How does a binder grip a surface that mixes greasy side chains, exposed backbone and charges? The site on this OmpA family protein from Flavobacterium sp. presents all three across strands, loops and a helix, and any polar group that gets covered needs a partner to replace the water it loses. The binder is a nanobody (VHH). Every structure and every verdict on binding here comes from computation, not from experiment.

Target sequence: MLRKISILFILICGVELSAQEQISFYFDSNKFELNKKETNKLNQWILTNNNNKIVAIHGFTDEDGTTGFNDTLARKRVDFVYGIVKDQIKIRDDFKTLSFGEKFQQSANKAENRKVTVYY

Starting nanobody: QVQLQESGGGLVQPGGSLRLSCAASGDISKISAEGWYRQAPGHQRELVAVKDTFFITMYTESVKGRFTISRDNARKMVYLQMNSLKPEDTAVYYCNAYDSKYKGGSFDDYDYWGQGTQVTVSS

Here is the predicted structure of the unmutated complex.
Amino acid sequence: MLRKISILFILICGVELSAQEQISFYFDSNKFELNKKETNKLNQWILTNNNNKIVAIHGFTDEDGTTGFNDTLARKRVDFVYGIVKDQIKIRDDFKTLSFGEKFQQSANKAENRKVTVYY
Amino acid sequence: QVQLQESGGGLVQPGGSLRLSCAASGDISKISAEGWYRQAPGHQRELVAVKDTFFITMYTESVKGRFTISRDNARKMVYLQMNSLKPEDTAVYYCNAYDSKYKGGSFDDYDYWGQGTQVTVSS
Repeated sequence: MLRKISILFILICGVELSAQEQISFYFDSNKFELNKKETNKLNQWILTNNNNKIVAIHGFTDEDGTTGFNDTLARKRVDFVYGIVKDQIKIRDDFKTLSFGEKFQQSANKAENRKVTVYY
Repeated sequence: QVQLQESGGGLVQPGGSLRLSCAASGDISKISAEGWYRQAPGHQRELVAVKDTFFITMYTESVKGRFTISRDNARKMVYLQMNSLKPEDTAVYYCNAYDSKYKGGSFDDYDYWGQGTQVTVSS
């Protein structure tokens, strides 16, 4: 069972041993729906992972636009992906989402920040 | 419903350390993540560190390896250990608690903020 994977650190490095799997889906600028390529990626992921449980979904934007606009956009991106997966893949009972908006830029490449990350 | 109170800020020399504390009161069992943000004058509030209930911990790049977020559930405390402090770390630091609730086909976000604590790193 995936949730039984120990978070014990390996003695030699102290790194978390939990194999938290993740996949990201990317959005065009100012869009909260996935384009055709990313929709196909999501549908393929669903077909191969329908026996897993979704643990969390995080939403992000690039830094373009106002903070309020980007907070809303990140939420809409999460809602879009959740709406697709919620009836096709099991959701853990303690499932939560985070919408970071623009507050967390992980890459200098803006396109790589326009994403939703699903943890499973 | 959730109230947050920061403490531990102050003046410190470059290379020094501080430990920020955030006391939470109210019903924190529903909170999905807790974190620290900071805001320097003339800048937007930015993420420093966040820790959720599912082992996901994230840091902004400029603090990785120097700052550590931790949580004491029994005391309802969140900590930010800040080591190797630099002048660019000067800011007001805010504790944040985050919850999202599913309603009507979407999630409603709820953020709770403390009042902030000043950290000043200067020679």

Residues are numbered sequentially along each chain, not by an antibody scheme. Target residues are always marked as such, and all others belong to the binder. The starting nanobody is the first running best.

What happens when Ile56 to Gln and Tyr59 to Phe are made together in CDR2? The variant comes out far behind in the prediction and is dropped. Ile56 lies against target His58 and Tyr119, while Tyr59 only grazes target Phe104. The variant cannot be placed reliably on the target. A polar amide may be a poor substitute for a hydrocarbon between two rings, but this step does not separate the mutations.

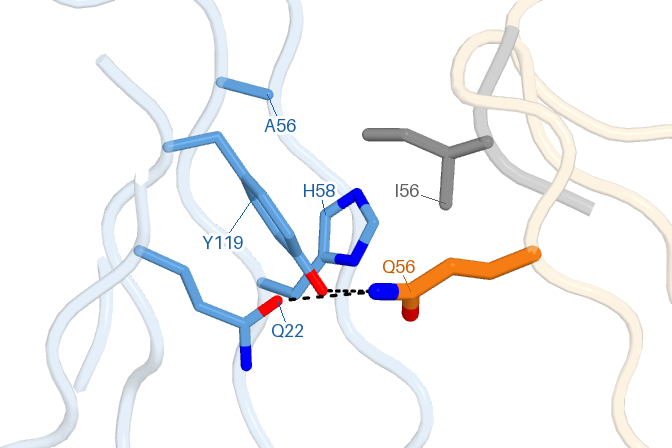
Ile56 to Gln near target His58 and Tyr119, with the old side chain gray, the new one orange and target residues blue. The close-ups each come from a single predicted structure, whose polar contacts are dashed; a bond that most other predictions lack is treated as absent in the text.

How does Phe107 to Leu in CDR3 fare? Predicted binding is reduced, so the starting design stays. Phe107 rests against target Arg75, Tyr82, Phe95 and Thr97, and its backbone hydrogen-bonds to that arginine. The leucine variant has no dependable modelled position. In this design, the flat ring may support an arrangement that a branched side chain cannot.

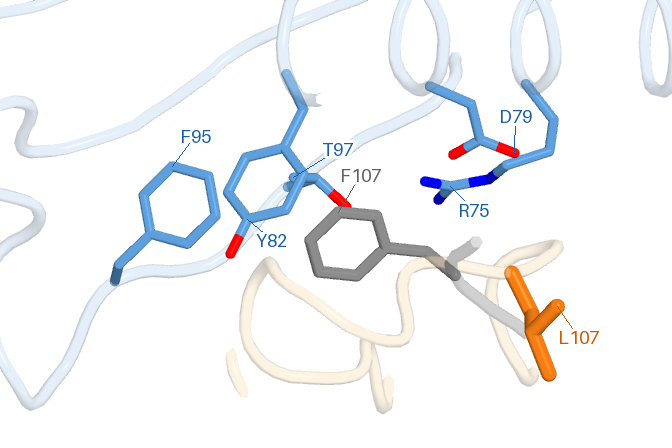
Phe107 to Leu, laid onto the earlier pose, near target Arg75, Tyr82, Phe95 and Thr97.

What does Tyr102 to Phe in CDR3 do? Predicted binding is essentially unchanged, and the mutation is not kept. Either ring leans on target Tyr82, suggesting that the hydroxyl adds little here.

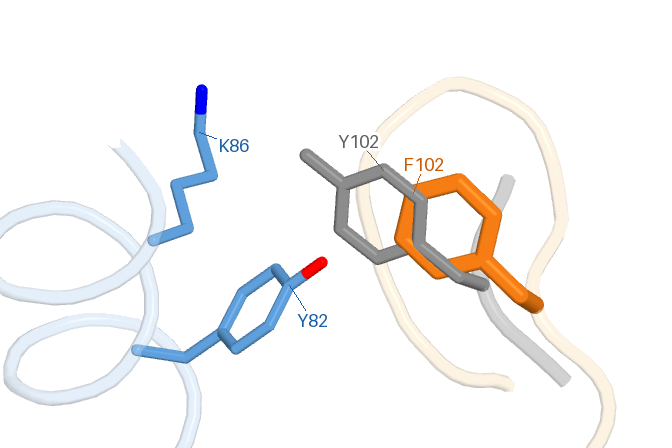
Tyr102 to Phe beside target Tyr82 and Lys86.

What about Tyr59 to Pro together with Tyr98 to Phe in CDR3? The pair comes out about level in the prediction, leaving the running best in place. Proline gives up the faint touch on target Phe104. Phe98 still covers target Leu98 but, lacking a hydroxyl, loses the hydrogen bonds to target Arg75 and the backbone of target Ser99. Those bonds may barely repay the cost of taking the hydroxyl out of water.

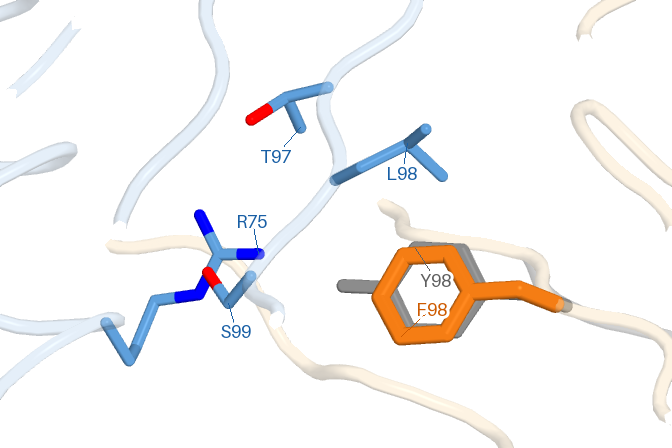
Tyr98 to Phe among target Arg75, Leu98 and Ser99.

Where do Phe54 to Asp in CDR2 and Tyr98 to Gln leave the design? It comes out ahead in the prediction and becomes the running best. Phe54 lies against target Val55, Asp94, Phe95 and Lys96, whereas Asp54 makes no lasting contact. Gln98 loses the bond to target Arg75 but still meets target Leu98 and bonds to the backbone of target Ser99. Elsewhere, Asp52 gains a hydrogen bond to target His58, and both it and Met58 settle against that ring. CDR2 may be seating itself better, though neither mutation can be credited alone.

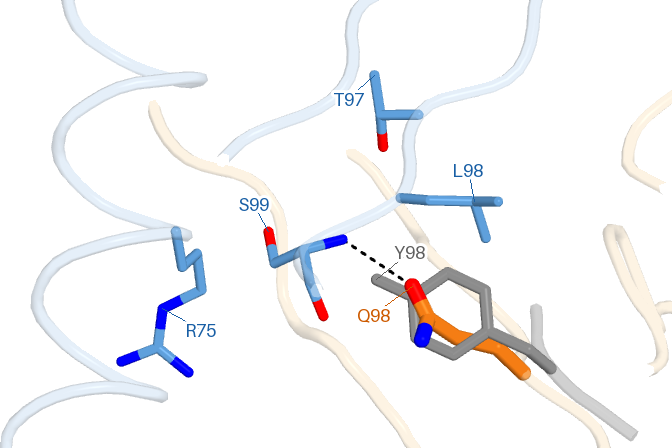
Tyr98 to Gln with target Arg75, Leu98 and Ser99.

What follows from Ser32 to Ala in CDR1? Predicted binding is about the same, so serine stays. Both small side chains touch target Lys96, a contact that apparently needs no hydroxyl. Gln98 loses its bond to the backbone of target Ser99 at no evident cost.

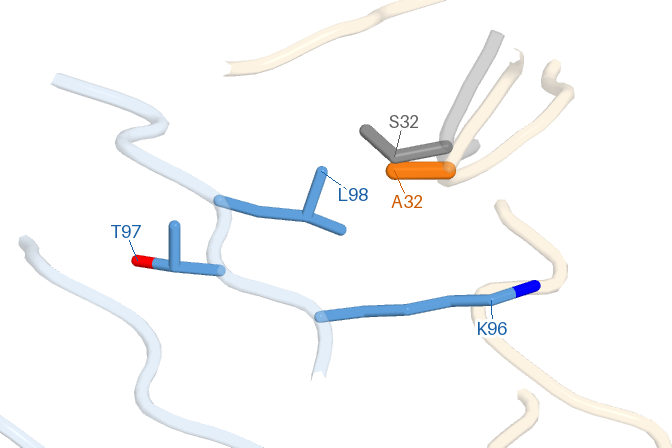
Ser32 to Ala near target Lys96, Thr97 and Leu98.

How does the design respond to Asp109 to Gln in CDR3? It is expected to be a stronger binder, and the mutation is carried forward. Asp109 touches target Arg75 and hydrogen-bonds to target Ser99, while Gln109 lies against that serine and bonds to its backbone. A longer, neutral amide that can donate as well as accept may suit the strand better. Phe55 also gains contact with target Val55 and Arg92, and Ser106 bonds to target Asp79. In exchange, Gln98 loses its bond to target Ser99, and Trp113 leaves target Lys103.

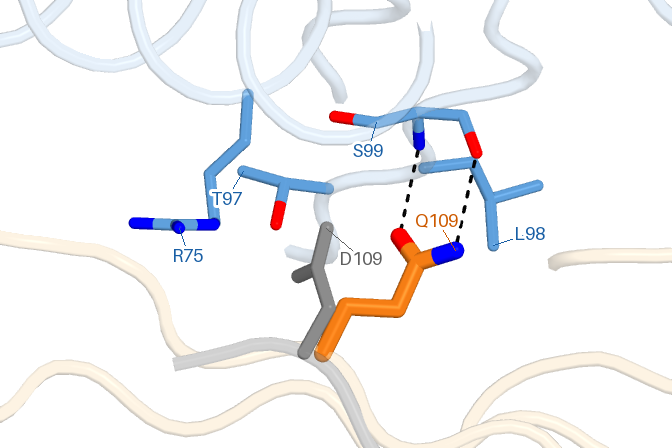
Asp109 to Gln beside target Arg75 and Ser99.

What comes of Val50 to Glu in CDR2 combined with Tyr102 to Phe? Predicted binding is greatly reduced, and both are discarded. Val50 sits against target Phe100 and Tyr102 against target Tyr82, but no trustworthy complex emerges for the variant. Since the ring change was tolerated earlier, the likelier cause is a carboxylate pressed against a nonpolar target residue.

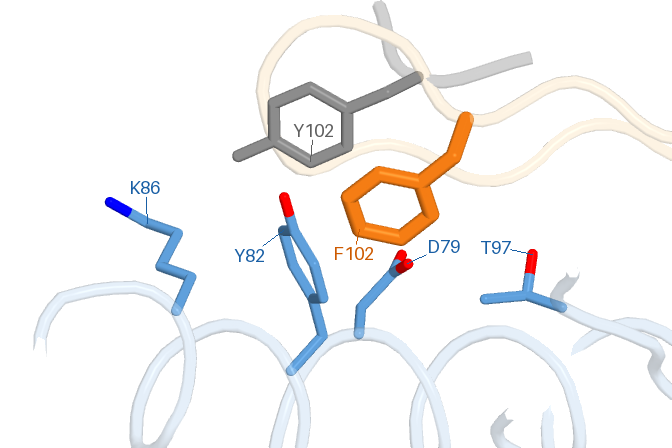
Tyr102 to Phe near target Asp79, Tyr82, Lys86 and Thr97.

And Tyr102 to Phe alone, on this running best? It comes out roughly even in the prediction and is not adopted. Contact with target Tyr82 survives, which points to Glu50 as the source of the previous step's loss.

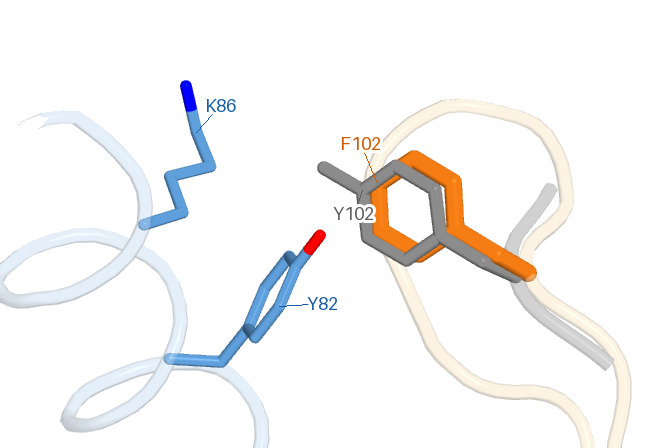
Tyr102 to Phe with target Tyr82 and Lys86.

What is the effect of Ser32 to Asp with Ile56 to His? The variant is expected to be a weaker binder and is set aside. Position 32 still touches target Lys96 and position 56 still meets target Tyr119, although Phe55 loses target Arg92. These contacts explain little. Both replacements of Ile56 are more polar and accompany a predicted loss, but neither is tested alone.

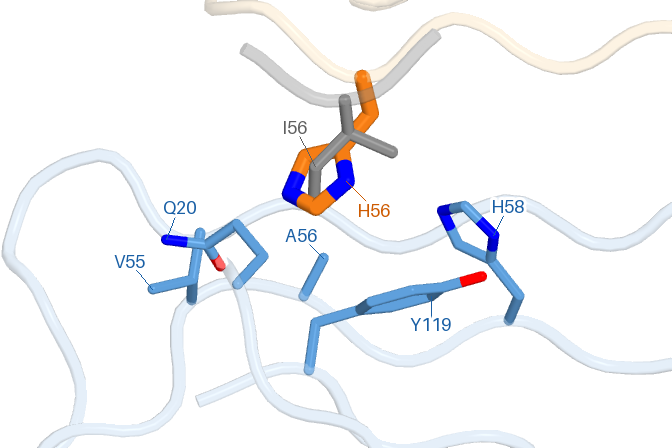
Ile56 to His near target Ala56, His58 and Tyr119.

How does Tyr102 to Met compare? Predicted binding hardly moves, and tyrosine remains. Methionine also lies against target Tyr82, so this contact seems not to require a ring. Ser100 gains a bond to the backbone of target Thr97, while Ser106 loses its bond to target Asp79.

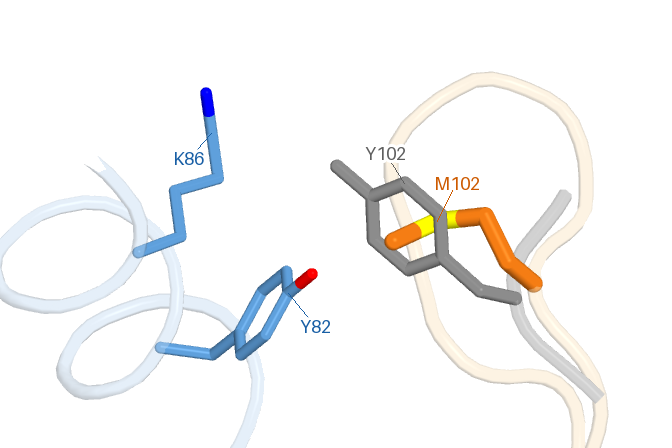
Tyr102 to Met beside target Tyr82 and Lys86.

What results from Asp52 to Glu in CDR2 plus Phe107 to Ala? Predicted binding is improved, making this the running best. Glu52 keeps the hydrogen bond to target His58 and the contact with target Leu98, and its longer chain now lies along the histidine too. Ala107 gives up target Tyr82 and Phe95 but still touches target Thr97 and bonds through its backbone to target Asp79.

Nearby, the Thr53 backbone bonds to target Lys96, and Phe55 trades target Arg92 for target Ala56 and Tyr119. Ser32 leaves target Lys96, and Ser100 loses a bond to target Thr97. A closer CDR2 fit may outweigh these losses, though the mutations are not separated. Despite the earlier leucine result, this design evidently manages without a ring at 107.

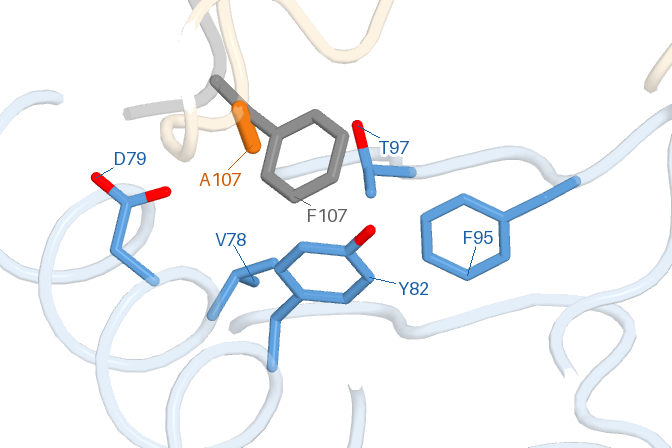
Phe107 to Ala among target Asp79, Tyr82, Phe95 and Thr97.

What do Ala33 to Leu in CDR1 and Phe55 to Gly in CDR2 bring? The design falls far behind in the prediction, and the running best stands. Ala33 touches target Leu98, and Phe55 spreads over target Gln20, Val55, Ala56, Lys96 and Tyr119. The variant has no reliable placement. Glycine removes a broad packing surface and loosens the loop, while leucine may crowd a tight spot, so either could be responsible.

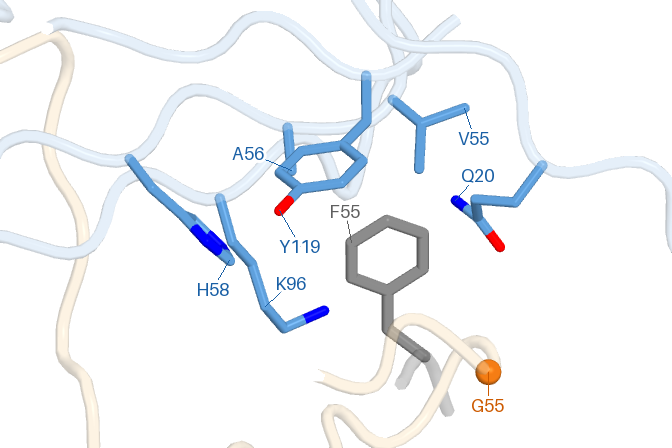
Phe55 to Gly near target Gln20, Val55, Ala56, Lys96 and Tyr119.

How does Ser100 to Arg in CDR3 turn out? Predicted binding is reduced, so serine is retained. Ser100 hydrogen-bonds to the backbone of target Thr97, whereas arginine merely rests against that residue. A new contact between Val50 and target Leu98 apparently cannot make up for a short, well-placed hydroxyl.

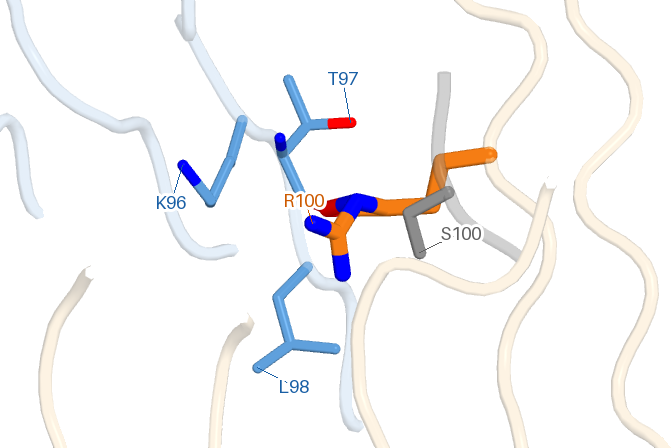
Ser100 to Arg beside target Lys96, Thr97 and Leu98.

What happens with Ser32 to Ala and, in CDR3, Asp99 to Arg? Together they come out ahead in the prediction and join the running best. Neither old residue holds a steady contact, but Ala32 meets target Lys96 and Arg99 brushes target Thr97. Ser100 gains contact with target Lys96 and a hydrogen bond to target Thr97, and Lys101 reaches target Asp79. The alanine alone made no difference in an earlier design, so the charge reversal may be reshaping CDR3, although it is never tested by itself.

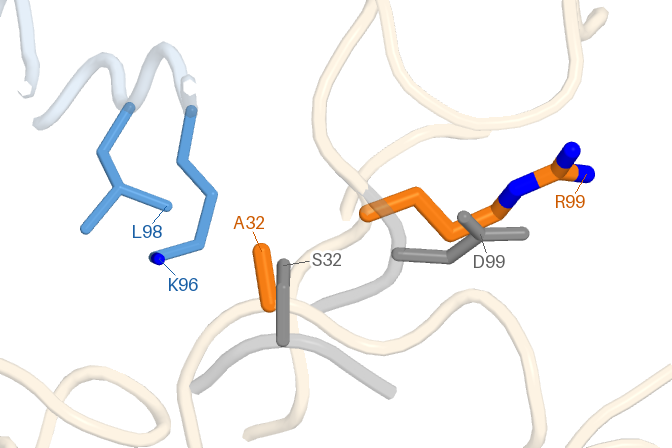
Ser32 to Ala and Asp99 to Arg near target Lys96 and Leu98.

What does Ser100 to Ala do? The result is expected to be a weaker binder and is not kept. Alanine still touches target Lys96 but loses the hydrogen bonds to the side chain and backbone of target Thr97. Lys101 and Tyr102 lose contacts with target Asp79, and Glu52 leaves target Lys96. A new backbone bond from Lys101 to target Thr97 and a contact between Lys103 and target Tyr82 do not compensate. As with arginine, the missing hydroxyl is the likely cause.

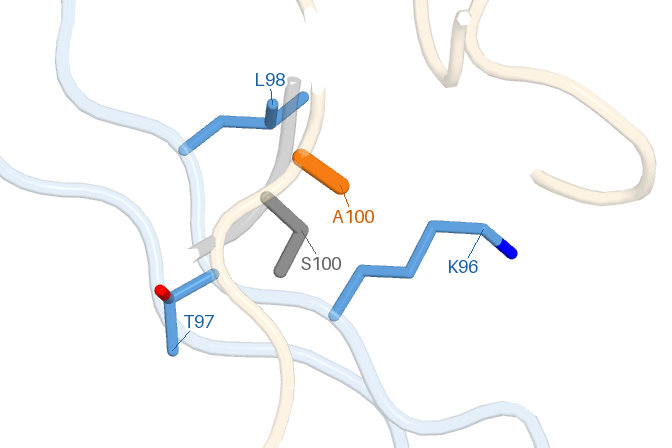
Ser100 to Ala with target Lys96, Thr97 and Leu98.

The overall best design carries Ser32 to Ala, Asp52 to Glu, Phe54 to Asp, Tyr98 to Gln, Asp99 to Arg, Phe107 to Ala and Asp109 to Gln. It comes out far ahead of the start in the prediction, with a confidently modelled interface.

Final nanobody: QVQLQESGGGLVQPGGSLRLSCAASGDISKIAAEGWYRQAPGHQRELVAVKETDFITMYTESVKGRFTISRDNARKMVYLQMNSLKPEDTAVYYCNAQRSKYKGGSADQYDYWGQGTQVTVSS

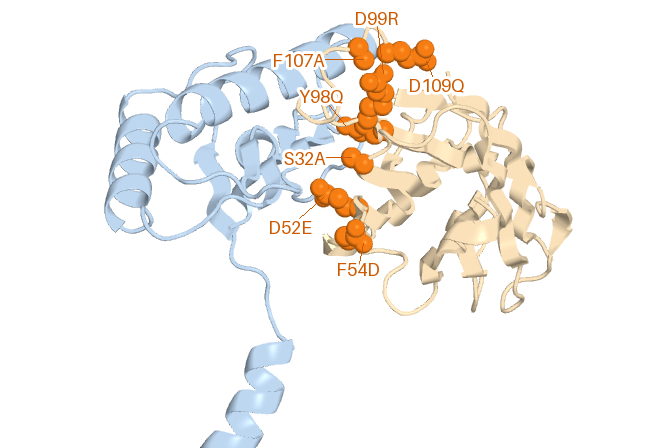
The final complex, with the target pale blue, the binder pale orange and side chains that differ from the start as orange spheres.

What, then, does this target want from a binder? The predictions favor nonpolar cover for its strands and aromatic loop: Phe55 and Ile56 around target Tyr119, Leu47, Val50 and Met58 on target Phe100, and a small Ala33 on target Leu98. They also favor polar groups of suitable reach, with Glu52 at target His58, Gln98 at the backbone of target Ser99 and, most directly tested, the Ser100 hydroxyl at target Thr97. Glutamine is preferred to aspartate at 109. On the helix, the final model pairs Lys101 with target Asp79 and Asp111 with target Arg75, though no step tests these salt bridges. Target Tyr82 accepts tyrosine, phenylalanine or methionine at 102, and rings at 54, 98 and 107 can be given up in the combinations tried.

The predictions argue against a negative charge at 50 and against removing the hydroxyl at 100. Less certainly, because the mutations come in pairs, they also disfavor polar residues at 56 and added bulk at 33 combined with loss of the ring at 55.